Biochemist: The target is an Hsp20/alpha crystallin family protein. The site combines a greasy, methionine-rich helix with strands bearing both acids and bases. How does a 67-residue minibinder cover the one while satisfying the other?

Target: MESLKDKIEKEIREMRRQMLRMFQDFPGPKVMPALHSHRQGWTPPIDVYETSDEYIILVDLAGVDPKDIDIVVEDKVLRIRGRRNRPSIARATRVHEMEIDFGNFERYYRFPTPLDIARATSSYNNGLLEIVLPKKQKHATVTISLTAK

Starting binder: ETIREIGHRYMDRLEAEGAFDPLTSRQLDGVLPMQWRLLELIEEAAAELTEAEVEDYFQQFANLVRP

A model of the two together, with the target as the first chain:
């Protein structure tokens, strides 16, 4: 049985191979789908807005059942995962175009400032996911000055 | 300090060094899932690792991200 340390070292070697492919100098698709396809599934498009106090993220997830959306925020990173199921068109006899992405989806985004994760909120309406991530206030810096008198 | 906090500290260090500035959004989209996968693996192995070994694994990953 493979040890847990062996598993970590094997994974780091694989990450190294993937990184080399992403950073190759030769002409070839530096952003080619093959590097993206190491991640199974599709990547939903997002818009990210910033106010003085928060980030607001819009995610295009039309056709996704909200129970199939997984949202995690940790440190400065947002992860959105889920699955968009292709509808069955049982009466179709031919397919002329298939451009819509279905199946598992995953998106990561790293914010430039710390987040107040406990106050994060989300809503999903008409296929548009909205996530609001308040910025962390360094209350302790001000409070330490006032408390230590 | 938890394993996740150590991992975040190494990512913060990379960011402070400007390592993310030259990456395309597509390259960064590839880096973040790898870092999260590494966190999961190190946590799974936590009982078998010293803090020095944990930091060494995160440093090895950080070296992959630097050009």
């Amino acid at each position: 049985m493979e040890s847990l340390k062996d598993k970590i070292e094997k994974e780091i070697r694989e990450m190294r191979r993937q990184m080399l492919r992403m950073f190759q100098d030769f002409p070839g698709p530096k952003v080619m789908p093959a590097l993206h396809s190491h991640r199974q599934g599709w990547t939903p498009p997002i818009d990210v807005y910033e106010t003085s106090d928060e980030y607001i993220i819009l995610v295009d997830l039309a056709g996704v059942d909200p129970k199939d959306i997984d949202i995690v925020v940790e440190d400065k990173v947002l992860r959105i995962r889920g699955r968009r199921n292709r509808p069955s068109i049982a009466r179709a006899t031919r397919v002329h175009e298939m451009e819509i992405d279905f199946g598992n989806f995953e998106r990561y985004y790293r914010f430039p400032t710390p987040l107040d994760i406990a106050r994060a909120t989300s809503s999903y309406n008409n296929g548009l996911l909205e996530i609001v991530l308040p910025k962390k206030q360094k209350h302790a810096t001000v409070t330490i000055s006032l408390t230590a008198k | 300090e938890t394993i996740r906090e150590i991992g975040h500290r190494y990512m913060d260090r990379l960011e402070a060094e400007g390592a993310f500035d030259p990456l395309t959004s597509r390259q960064l989209d590839g880096v973040l899932p790898m870092q999260w996968r590494l966190l999961e693996l190190i946590e799974e192995a936590a009982a078998e690792l010293t803090e020095a070994e944990v930091e060494d694994y995160f440093q090895q990953f950080a070296n992959l991200v630097r050009p």

Structural biologist: We can follow that step by step, comparing each variant with the best design so far, the reference. All structures and binding effects here are computed, and none is measured.

Biochemist: First come binder edits E15I, R26K and Y57F. E15 pairs with target K76 and R110, R26 grazes target V31 and M32, and Y57 lies against target I8, E9 and I12, hydrogen-bonding to E9. Is this predicted to bind better?

Structural biologist: No, worse. I15 only rests on R110, K26 has no steady partner, and F57 keeps its packing without the hydrogen bond. The lost polar contacts may matter, but the edits are inseparable.

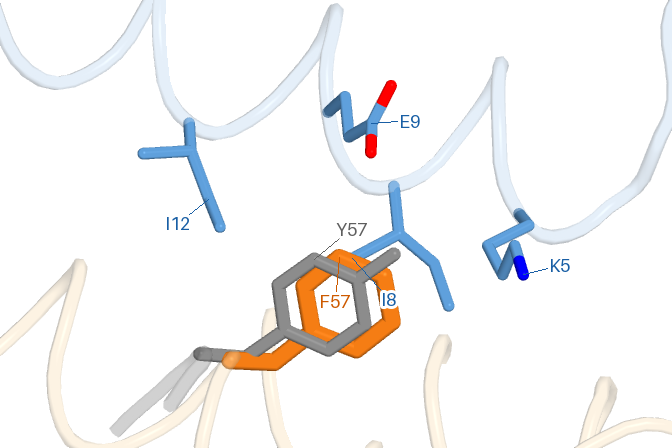
Y57F beside target K5, I8, E9 and I12, with the old side chain gray, the new one orange and target residues blue. Dashes in these pictures mark polar contacts in a single prediction; the text counts only contacts that most of the models share.

Biochemist: Q35A changes a helix 2 residue with no steady target contact. Does predicted binding go down?

Structural biologist: Yes, it drops. Alanine has no partner either, so the contacts don't explain it.

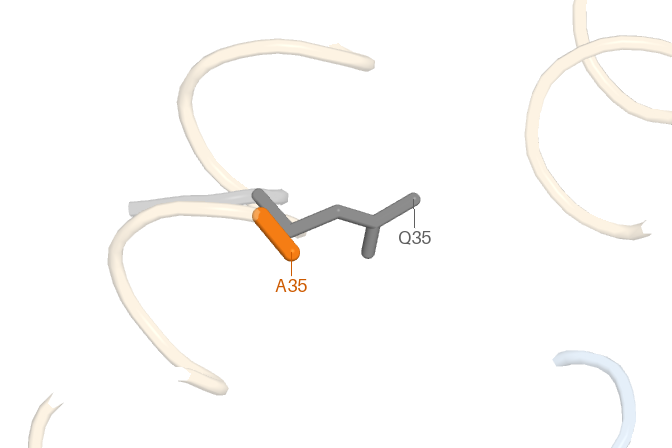
Q35A, with no target residue close enough to draw.

Biochemist: W36R replaces the helix 2 ring lying across target V72, E74, V77, R79 and Y108. Should it keep, gain or lose binding?

Structural biologist: It is expected to lose heavily. Arginine finds no lasting contact, and binder R4 and H8 lose contacts with E74. The broad indole probably covers this partly nonpolar strand surface as a flexible, charged chain cannot.

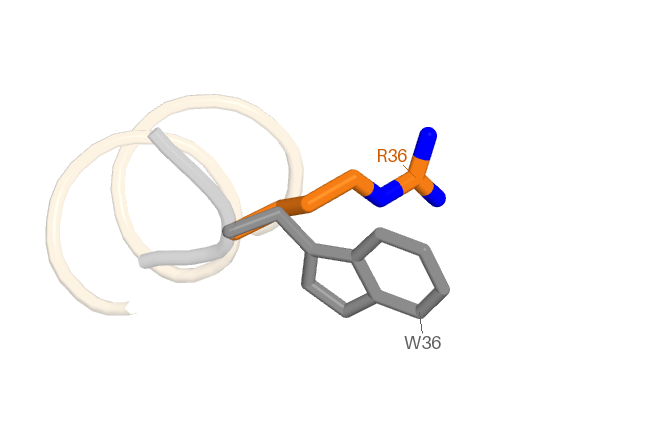
W36R, with the old binder laid onto the new pose and no target residue close enough to draw.

Biochemist: R4D alters helix 1, where R4 forms a salt bridge with target E74. Is this the better binder?

Structural biologist: No, it is predicted far worse, and its placement is uncertain. Aspartate presumably turns attraction to E74 into repulsion.

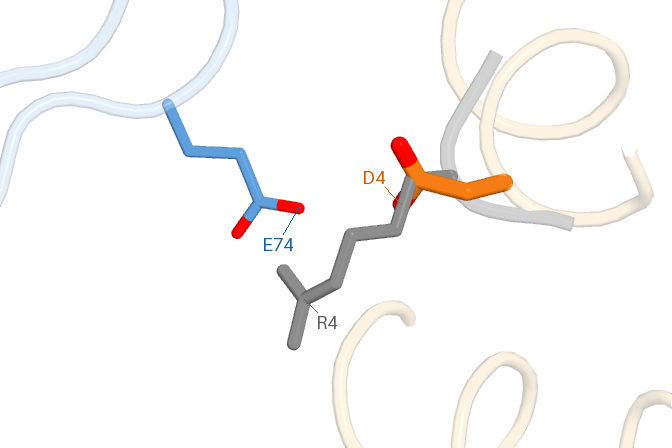
R4D and target E74.

Biochemist: Next are M11F, D29P and V31L. M11 brushes target R110, D29 skims target H36, R107 and Y108, and V31 contacts target M19. Does binding fall?

Structural biologist: Yes, steeply in the prediction. F11 still only brushes R110, while P29 and L31 lack steady contacts. Proline may distort helix 2, though any of these edits could contribute.

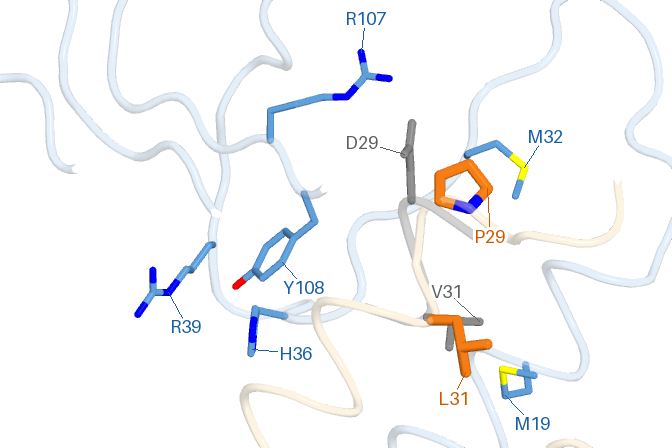
D29P and V31L near target M19, H36, R107 and Y108.

Biochemist: Take F20E, R26E and L41E. Loop residue F20 rests on target R110, R26 grazes target V31 and M32, and L41 lies along target K7 and E11. Keep, gain or lose?

Structural biologist: A large predicted loss, with no reliable binding arrangement. Swapping nonpolar packing for acids may be costly, but no single edit can be blamed.

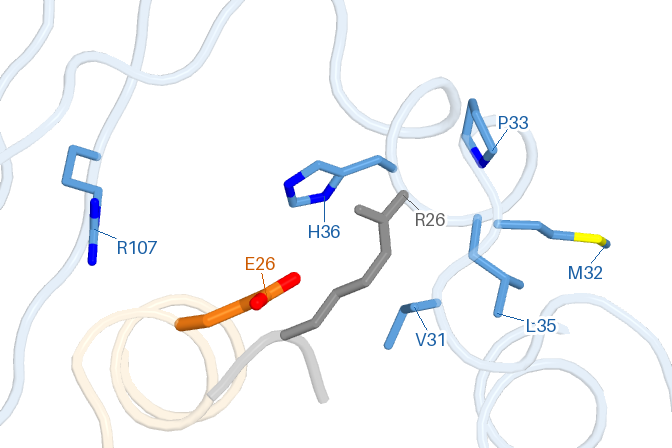
R26E near target V31, M32 and R107, with the variant laid onto the earlier design's pose.

Biochemist: What about E44K, L49F and V65K? E44 touches target L4 and pairs with target K7, L49 contacts target K5, and V65 meets target M19. Is the variant better?

Structural biologist: No, predicted far worse, and the model cannot place it with confidence. Lysines facing K7 and greasy M19 are plausible liabilities, as is the bulkier F49.

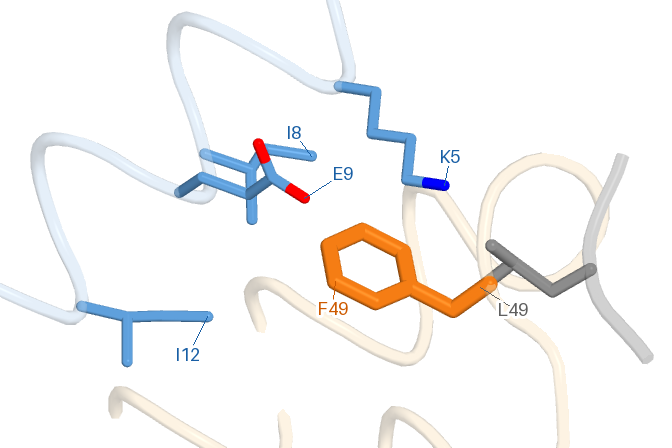
L49F near target K5, I8, E9 and I12.

Biochemist: E15Q removes the helix 1 charge that pairs with target K76 and R110. Does predicted binding decline?

Structural biologist: No, it stays about level, and the reference stands. Glutamine hydrogen-bonds to R110 and the backbone of target P112, also packing against that proline. These contacts apparently compensate for the salt bridges.

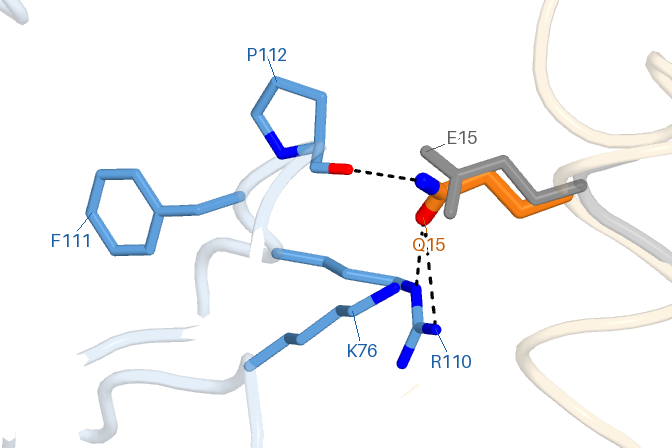
E15Q with target K76, R110, F111 and P112.

Biochemist: Now R26F with E44K. R26 only skims target V31 and M32, while E44 contacts target L4 and K7. Which way does binding go?

Structural biologist: It is expected to weaken. F26 settles against target M22 and M32, but K44 loses the K7 salt bridge and hardly reaches L4. Binder Q27 also loses its hydrogen bond to the M22 backbone. The new packing seemingly cannot offset these losses.

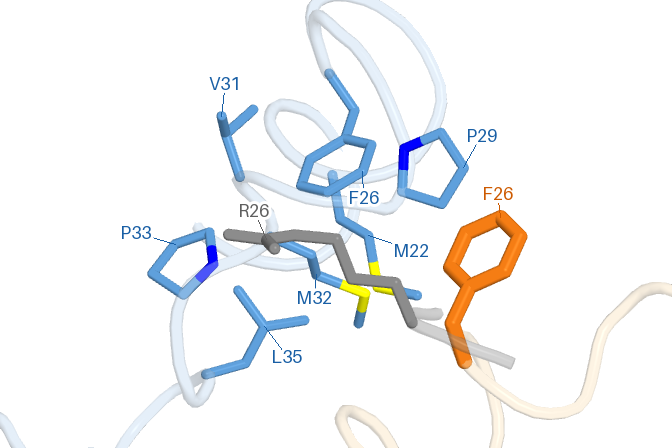
R26F among target M22, F26, V31 and M32.

Biochemist: M34H and A45I both sit in helix 2. M34 nestles against target M15, Q18 and M19, and A45 against target L4. Is this the stronger binder?

Structural biologist: No, it is predicted far weaker, without a dependable pose. Polar histidine may suit the methionines poorly, or isoleucine may crowd L4.

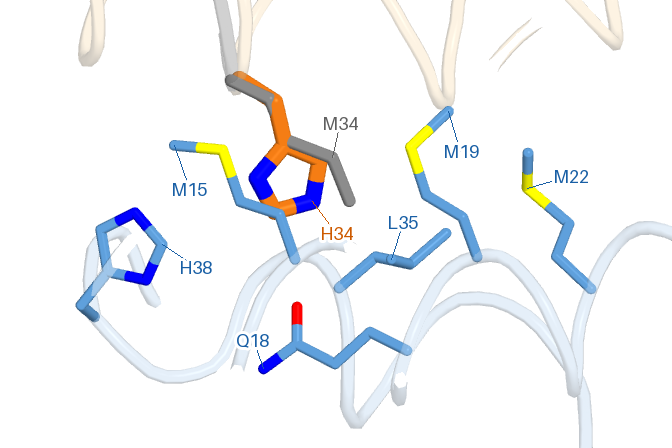
M34H near target M15, Q18, M19 and M22.

Biochemist: Consider D29E and E51R. D29 lightly touches target H36, R107 and Y108, and E51 in helix 3 has no steady partner. Does binding go down?

Structural biologist: No, it is predicted to rise, and this becomes the reference. E29 forms a salt bridge with R107, probably thanks to its extra methylene. R51 makes no lasting contact, though its charge could contribute.

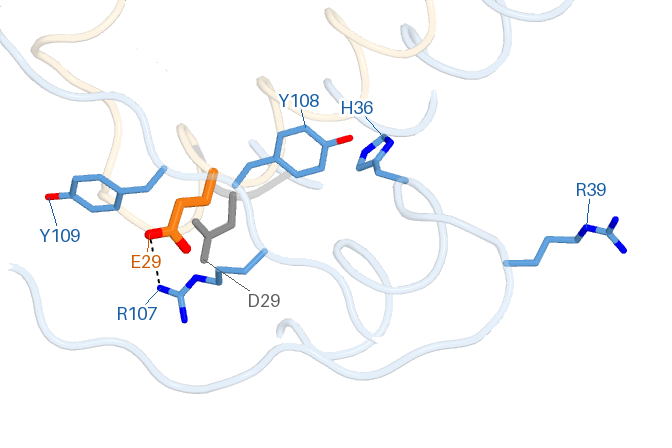
D29E near target H36, R107 and Y108.

Biochemist: M11D changes the helix 1 methionine that brushes target R110. Keep, gain or lose?

Structural biologist: A predicted loss. D11 pairs with R110, but binder D12 loses its own bridge there, and D11 sits near target D75. The likely result is one bridge traded for another, plus repulsion.

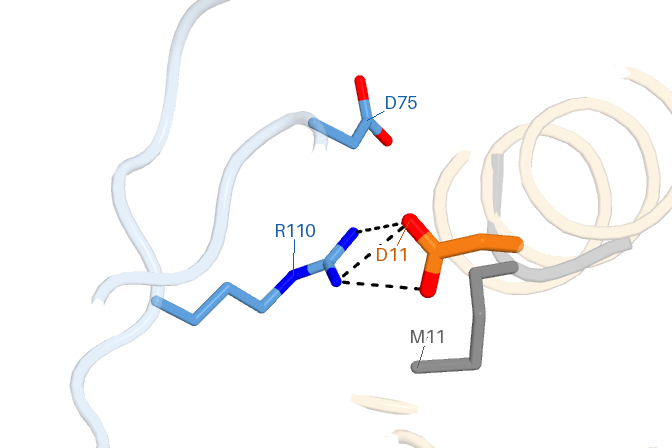
M11D with target D75 and R110.

Biochemist: P33A replaces a helix 2 proline resting on target Y108. Is the variant predicted better?

Structural biologist: Yes, and it becomes the reference. Alanine still touches Y108, while binder E29 gains packing on target R107 and Y108 and a hydrogen bond to the Y108 backbone. Some contacts with target E74 and L4 fade. Restoring a backbone NH may let the helix settle against the strand.

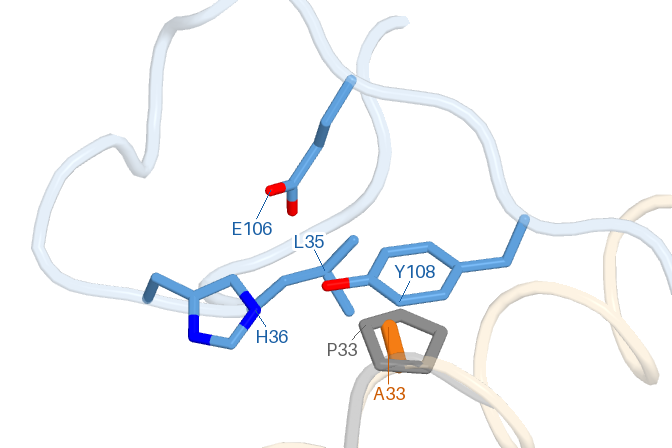
P33A near target L35, H36, E106 and Y108.

Biochemist: Next are E29F, E40Q and L64A. E29 holds target R107 and Y108, E40 pairs with target R79, and L64 covers target M15, R16 and M19. Does binding drop?

Structural biologist: Yes, sharply in the model. F29 spreads over target T43, E106, R107 and Y108 but loses the salt bridge and backbone hydrogen bond. Q40 releases R79, and A64 misses M15. Any of those losses could matter.

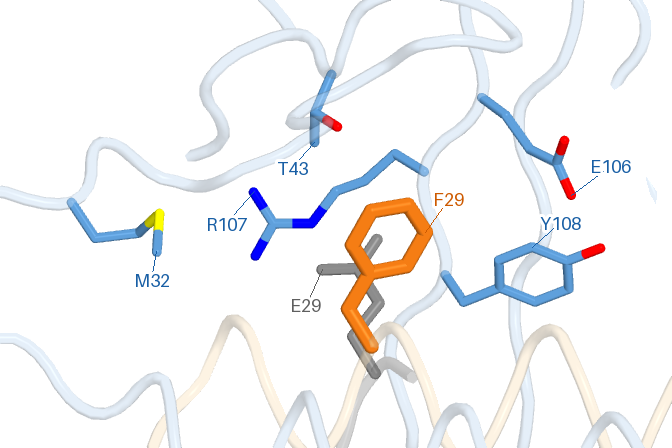
E29F beside target T43, E106, R107 and Y108.

Biochemist: A16E and Q59E alter helices 1 and 3, at positions with no steady target contact. What is expected?

Structural biologist: Binding likely holds about level, so the reference stays. Neither glutamate finds a partner, and both probably face solvent.

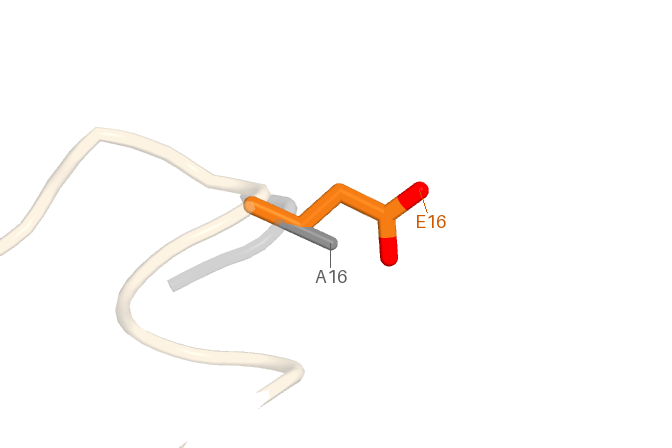
A16E, with no target residue close enough to draw.

Biochemist: Now F20L with W36R. F20 leans on target R110, and W36 covers target V72, V77, R79 and Y108. Is this one better?

Structural biologist: No, predicted far worse. L20 scarcely reaches R110. R36 pairs with target E74 and touches Y108, but leaves the valines and approaches the like-charged R79. As with W36R alone, a charged chain seems a poor substitute for the ring.

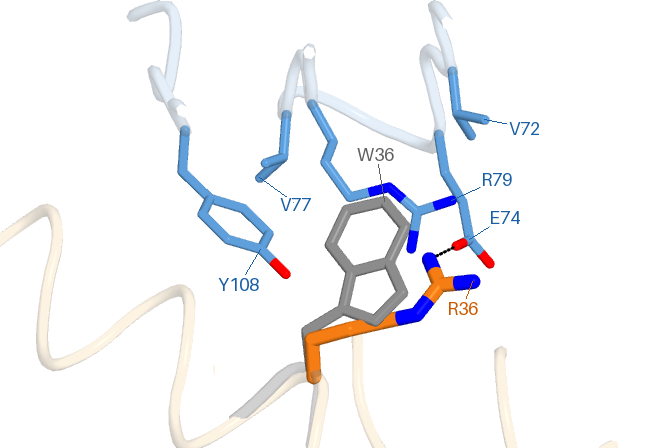
W36R with target V72, E74, V77, R79 and Y108.

Biochemist: Then Y10H, E29S and L39M. Y10 and L39 have no steady target contacts, while E29 bridges to target R107 and hydrogen-bonds to the target Y108 backbone. Does binding fall?

Structural biologist: No, it is predicted to improve, making this the reference. S29 gives up the bridge but keeps the backbone bond, H10 has no partner, and M39 grazes target E74. Binder S25 now hydrogen-bonds to R107, and binder R26 to the target T43 backbone. A smaller residue 29 may let its neighbours approach, though no edit is isolated.

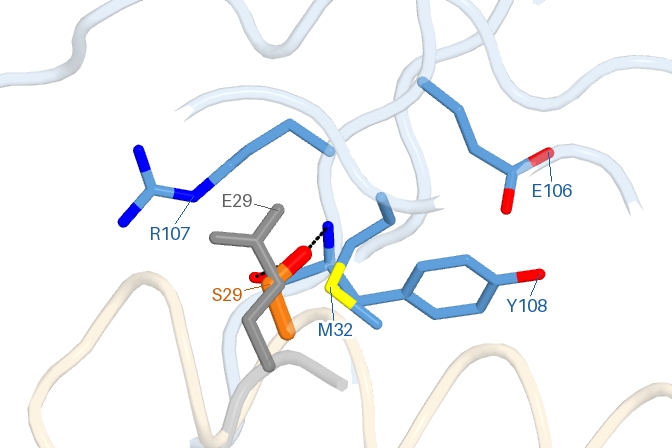
E29S near target M32, E106, R107 and Y108.

Biochemist: Which design comes out best overall?

Structural biologist: That last one, carrying Y10H, E29S, P33A, L39M and E51R. It is predicted to bind far better than the start, with a confidently modelled interface.

Final binder: ETIREIGHRHMDRLEAEGAFDPLTSRQLSGVLAMQWRLMELIEEAAAELTRAEVEDYFQQFANLVRP

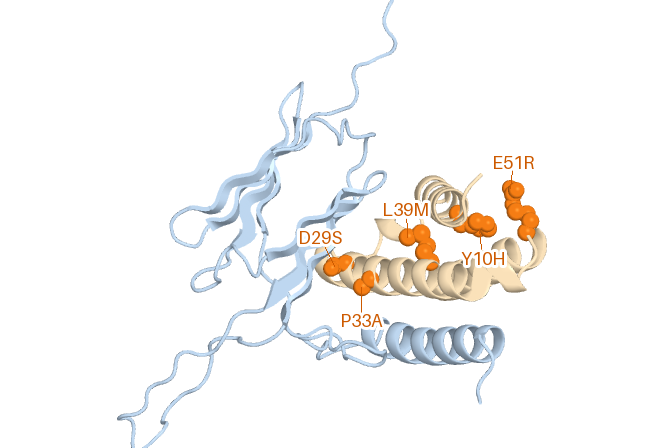
The final complex, with the target pale blue, the binder pale orange and side chains that differ from the start as orange spheres.

Biochemist: So what does this target want from a binder?

Structural biologist: On the strands, the predictions favor a broad aromatic at binder position 36, nonpolar L32 beside it, alanine over proline at 33, and a positive residue at 4 facing target E74. Position 29 appears to suit a polar side chain that reaches the target Y108 backbone, and 15 accepts glutamate or glutamine near target R110.

Along the target helix, the favored design keeps binder M34, L38, L41, Y57, F61 and L64 for packing, with E44 and E53 pairing with target K7 and K5, though these positions are varied only in groups or not at all. The predictions argue against arginine at binder position 36, acids at 4 or 11, and trimming Q35 to alanine, even though it makes no steady contact.